The starting design is a 69-residue minibinder against a DUF6415 family natural product biosynthesis protein from Streptomyces.

Target sequence: MKTGEQAVVDTQALRKAAAEYLALDVLPRYEFIKHHSMRFSGDLWTLIEEIERIESQRPHDILVGVAMAGVGEARRRLTLVERAGLMGEHERVKKLARSVIALCDHDETLTGITMCLACDRPIPPEEGDLPYGGVSPSGGAAASGRIHAACVNRLRWTR

Starting binder: NILELSKEYKEFKAANPGKSDFEAASDFLDEYKEQNPDADSSSTAGQLGALLDYQGKLTEEEYDKILDR

The binder lays its third and fourth helices against a helical face of the target. From helix 3, S42 rests on target I101, S43 hydrogen-bonds to target D105, and L51, D53 and Y54 cover a patch formed by target I62, G65, V66 and A69. From helix 4, Y63 and L67 lean on the target, while E60, D64 and D68 form salt bridges among target R76, R77, K95 and R98.

All structures and effects on binding here are computed, not measured. Each trial alters the best design so far, called the parent sequence, and is compared with it.

If we swap in D40→N and S43→T, does the binder hold onto the target any differently?

Yes, its predicted hold is far weaker. In the parent sequence, loop residue D40 grazes target I101 and S43 hydrogen-bonds to target D105. The variant cannot be placed reliably on the target, and neither substitution can be blamed alone.

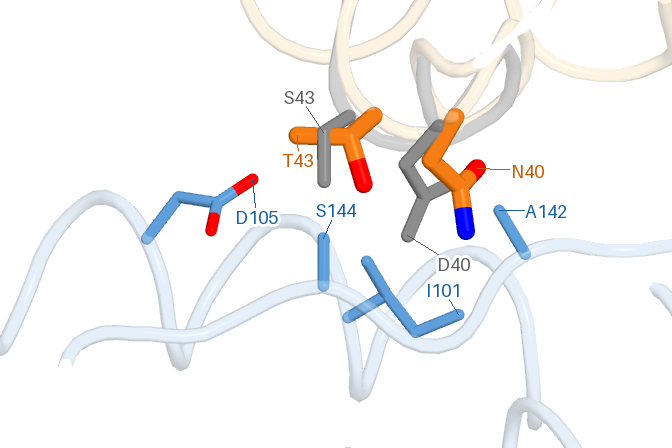
D40→N and S43→T overlaid on the parent pose near target I101 and D105, with old side chains gray, new ones orange and target residues blue. The close-ups each come from a single predicted structure, whose polar contacts are dashed; the text counts only contacts that most of the models share.

Might you tell me whether Y54→A makes this a weaker binder?

Yes, it is predicted to be much weaker. The tyrosine ring lies across target I62, G65 and V66, and without it no dependable binding arrangement emerges. Alanine's methyl group is probably too small to cover this nonpolar patch.

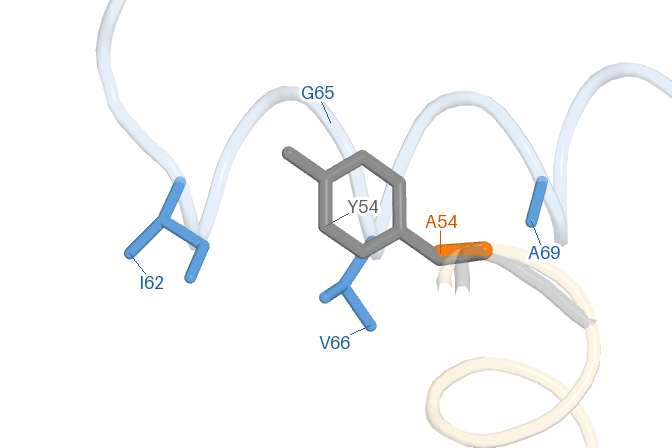
Y54→A overlaid on the parent pose beside target I62, G65, V66 and A69.

Does A50→V compromise binding?

Yes, modelled binding is severely compromised. Binder A50, in helix 3, sits just within reach of target V66, A69, G70 and H106, and the valine variant finds no convincing fit. The space may be too tight for a branched side chain.

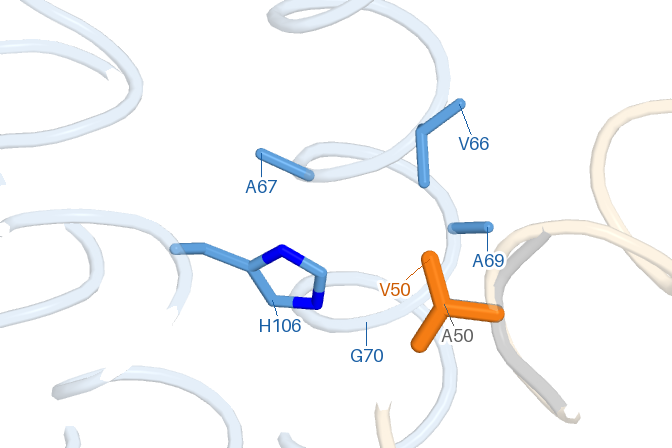
A50→V overlaid on the parent pose among target V66, A69, G70 and H106.

Should L51→N go into an affinity-maturation round?

No, it is expected to undermine binding badly. Binder L51 presses against target V66, whereas the asparagine variant has no well-defined position. A polar amide is presumably a poor partner for valine's hydrocarbon surface.

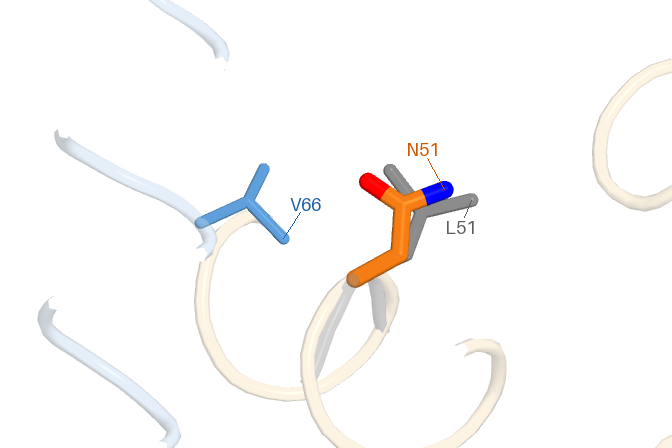
L51→N overlaid on the parent pose next to target V66.

With D68→N swapped in, does the binder's grip change?

Yes, the computed grip is far looser. Binder D68, near the end of helix 4, forms salt bridges with target R77, K95 and R98. Asparagine has a similar shape but no charge, so lost electrostatic attraction is the likely reason the variant cannot be placed with confidence.

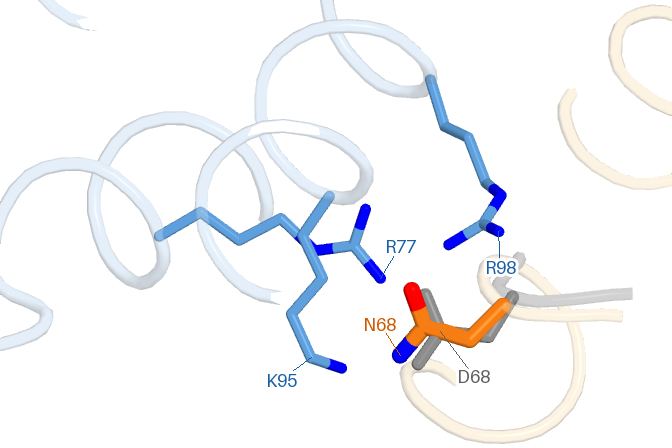
D68→N overlaid on the parent pose facing target R77, K95 and R98.

Could you say whether Q47→R with D68→Q makes a weaker binder?

Yes, far weaker in the prediction, with no trustworthy arrangement to inspect. In the parent sequence, Q47 of helix 3 only brushes target D105, while D68 pairs with the target's basic cluster. Losing that negative charge may again matter, but the arginine's effect cannot be separated from it.

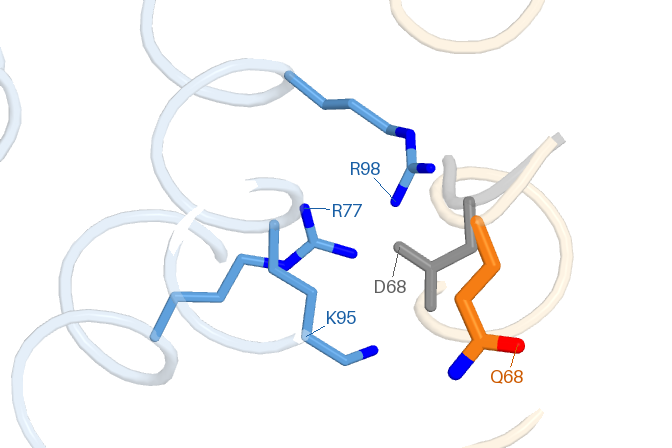
D68→Q overlaid on the parent pose by target R77, K95 and R98.

Can you tell me if Y63→W compromises binding?

Yes, predicted binding suffers greatly. Binder Y63 rests against target A69 and E73, and with tryptophan the binder's placement becomes uncertain. The larger double ring may not fit the space that tyrosine occupies.

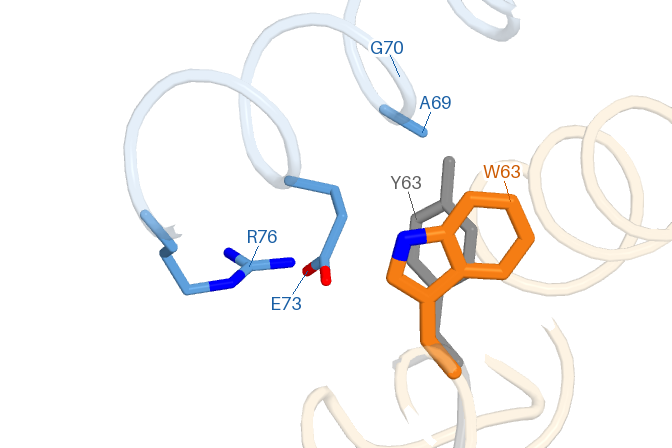
Y63→W overlaid on the parent pose near target A69, G70, E73 and R76.

Does D53→L belong in an affinity-maturation round?

Yes, it is predicted to boost binding, and it joins the parent sequence. Leucine contacts target A69 as aspartate does, but a nonpolar side chain probably suits that methyl group better than a charged one. Elsewhere, binder Q47 settles against target D105 and binder L67 reaches target R98, while binder Y63 loses touch with target A69.

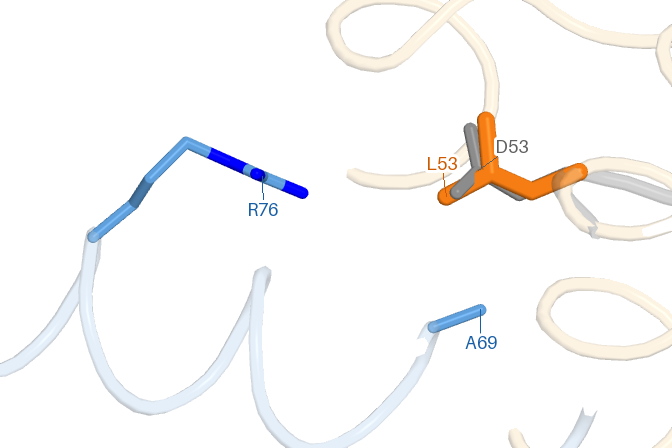
D53→L with target A69 and R76.

If we now swap in L53→V, does the binder hold on differently?

Yes, its modelled hold is much poorer. Leucine lies against target A69, but valine makes no consistent contact and the binder shifts. Valine is shorter than both leucine and aspartate and branches closer to the backbone, so it may lack reach or sit poorly in the helix.

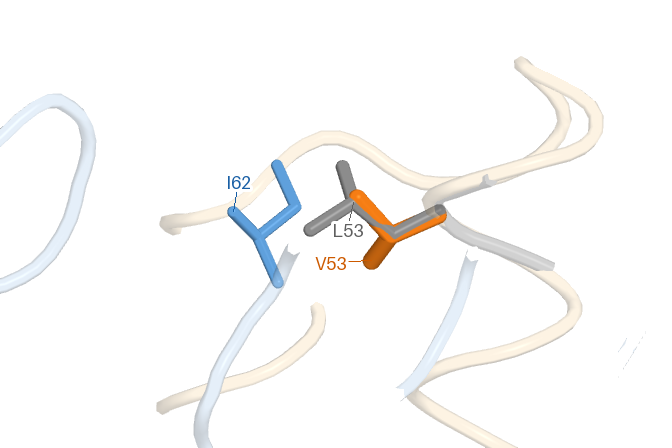
L53→V near target I62, with the parent binder overlaid on the variant's pose.

Would D38→E together with Y54→A make the binder weaker?

Yes, it is computed to be far weaker and has no reliable placement. Binder D38 lies in a loop with no lasting target contact, whereas Y54 covers target I62, G65 and V66. Since Y54→A is damaging alone in the starting design, the missing ring is the likelier cause.

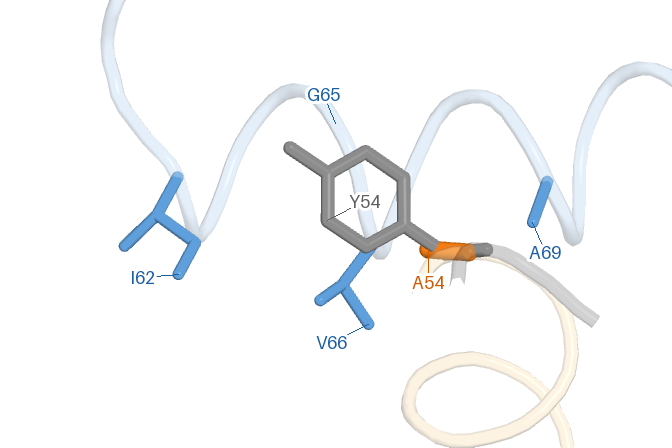
Y54→A with target I62, G65, V66 and A69.

Do D64→N and L67→I compromise binding?

Yes, the predicted loss is large. Binder D64 holds target R77 through a salt bridge and a backbone hydrogen bond, despite lying near the like-charged target E73. Asparagine gives up both links and hydrogen-bonds to E73 instead. Isoleucine keeps leucine's contact with target R77 but not with R98. The binder also shifts, and its E60 stops resting on target R76. This trial alone cannot divide the blame.

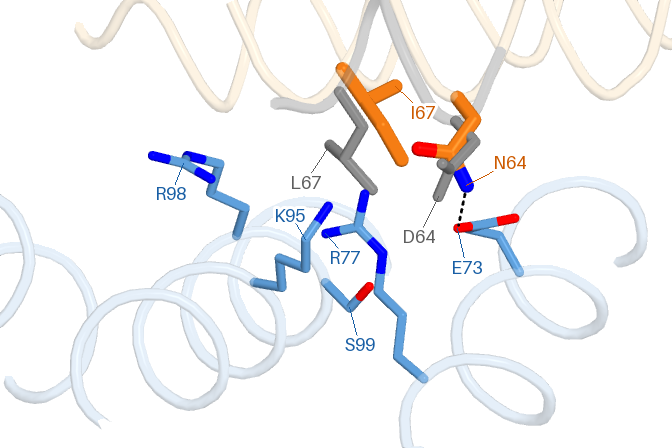
D64→N and L67→I with target E73, R77, K95 and R98.

Should L67→I on its own go into affinity maturation?

No, even alone it sharply undermines predicted binding. Contact with target R77 again survives while that with R98 disappears, and binder D64 loses its backbone hydrogen bond to R77. Because the two side chains are isomers, shape seems to matter here beyond hydrophobicity.

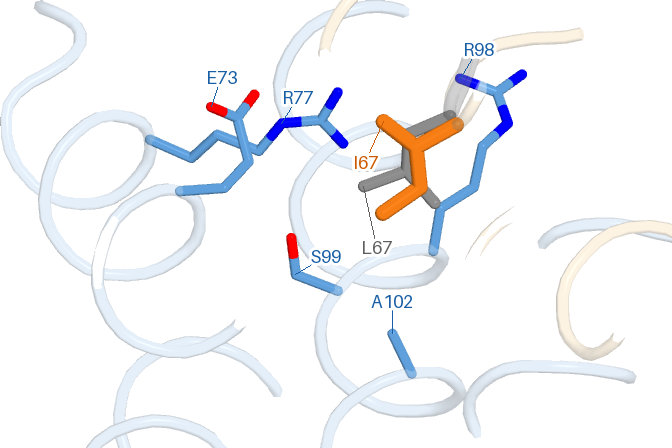
L67→I with target E73, R77, R98 and A102.

If S42→V and E60→P are swapped in, is the hold any different?

Yes, the binder is predicted to hold on better, and both substitutions enter the parent sequence. Valine keeps serine's contact with target I101 and adds one with target R98, plausibly through its extra nonpolar surface. In helix 4, proline gives up glutamate's salt bridge to target R76 and only skims target E73 and R76. That bridge appears dispensable in this pairing, though neither substitution can be credited alone.

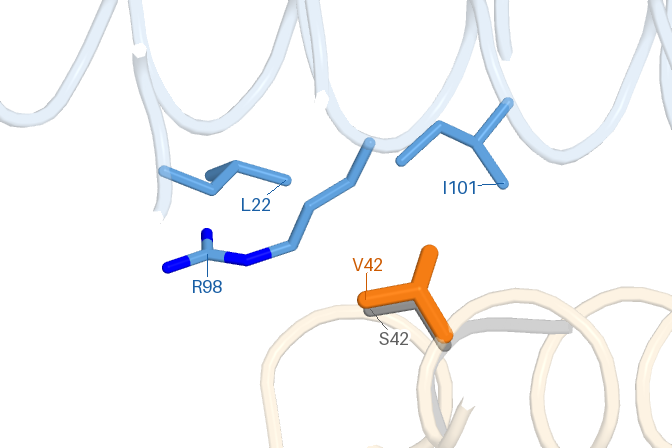
S42→V with target L22, R98 and I101.

Might Y63→F make this a weaker binder?

Not weaker, just about equivalent in the prediction, so the parent sequence keeps tyrosine. Either ring lies against target E73, suggesting that the hydroxyl adds little. Taken with the tryptophan result, this points to ring size as the more important feature.

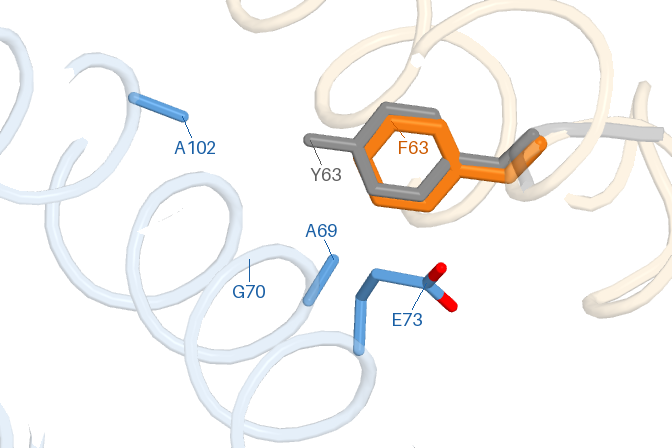
Y63→F with target A69, G70, E73 and A102.

Can you tell me if D68→Q alone compromises binding?

Yes, modelled binding is weaker. Glutamine hydrogen-bonds to target R77 and R98 and rests against target K95, but aspartate's salt bridges are gone, and binder L67 loses contact with R98. Neutral hydrogen bonds seem an incomplete replacement for charge pairing.

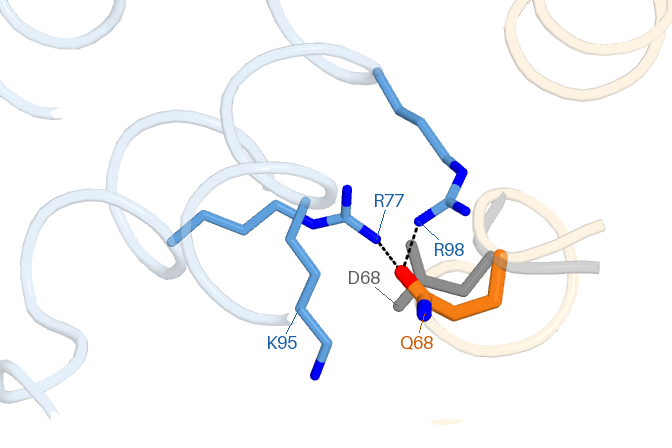
D68→Q with target R77, K95 and R98.

Is A50→E one to take into affinity maturation?

No, it is expected to weaken binding greatly. Where alanine makes only glancing contacts, glutamate presses on target G70 and hydrogen-bonds to target H106. However, binder D64 loses its packing against target E73 and its backbone hydrogen bond to target R77. As with valine, extra bulk here may keep the binder from seating closely.

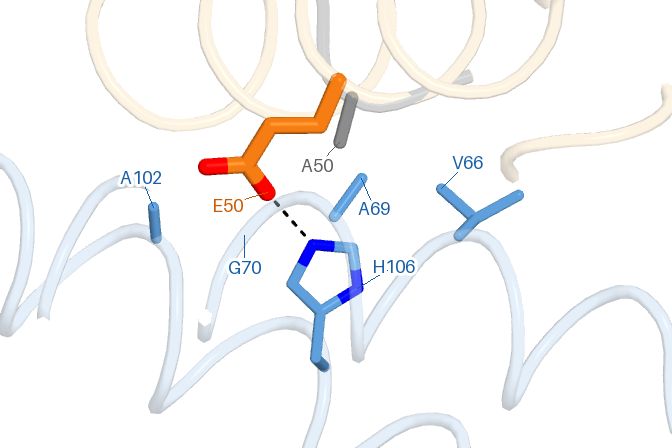
A50→E with target V66, A69, G70 and H106.

The best design overall carries S42→V, D53→L and E60→P. It is predicted to bind far better than the starting design, with a confidently modelled interface.

Final binder: NILELSKEYKEFKAANPGKSDFEAASDFLDEYKEQNPDADSVSTAGQLGALLLYQGKLTPEEYDKILDR

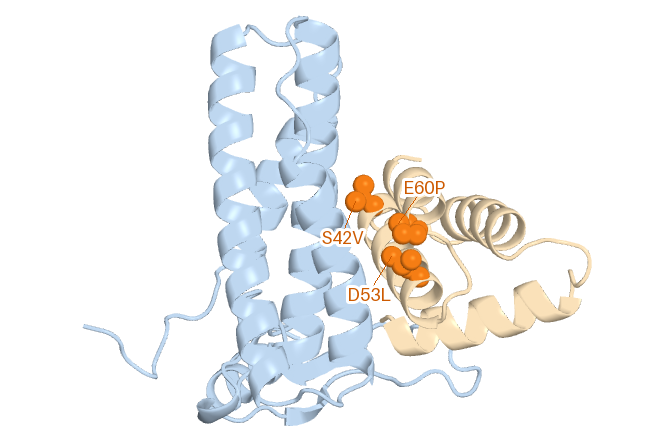
The whole final complex, with the target pale blue, the binder pale orange and the side chains changed by S42→V, D53→L and E60→P as orange spheres.

What, then, does this target want from a binder?

Along binder helix 3, the predictions favor nonpolar cover for the target's I62, G65, V66 and A69: leucines at 51 and 53 and a large ring at 54, with a small alanine at 50. They also favor a design with binder V42 against target R98 and I101, though that valine is tested only alongside P60. In the best design, binder S43 hydrogen-bonds to target R15 and D105, and binder Q47 lies against D105.

Along helix 4, they favor a single aromatic ring at 63, leucine at 67 and a negative charge at 68 facing target R77, K95 and R98. Binder D64 adds salt bridges to target R77 and K95, although its contribution is never isolated. The predictions argue against enlarging binder positions 50 or 63, making 51 polar, trimming 54, neutralizing 68, or replacing the leucines at 53 and 67 with side chains that branch next to the backbone.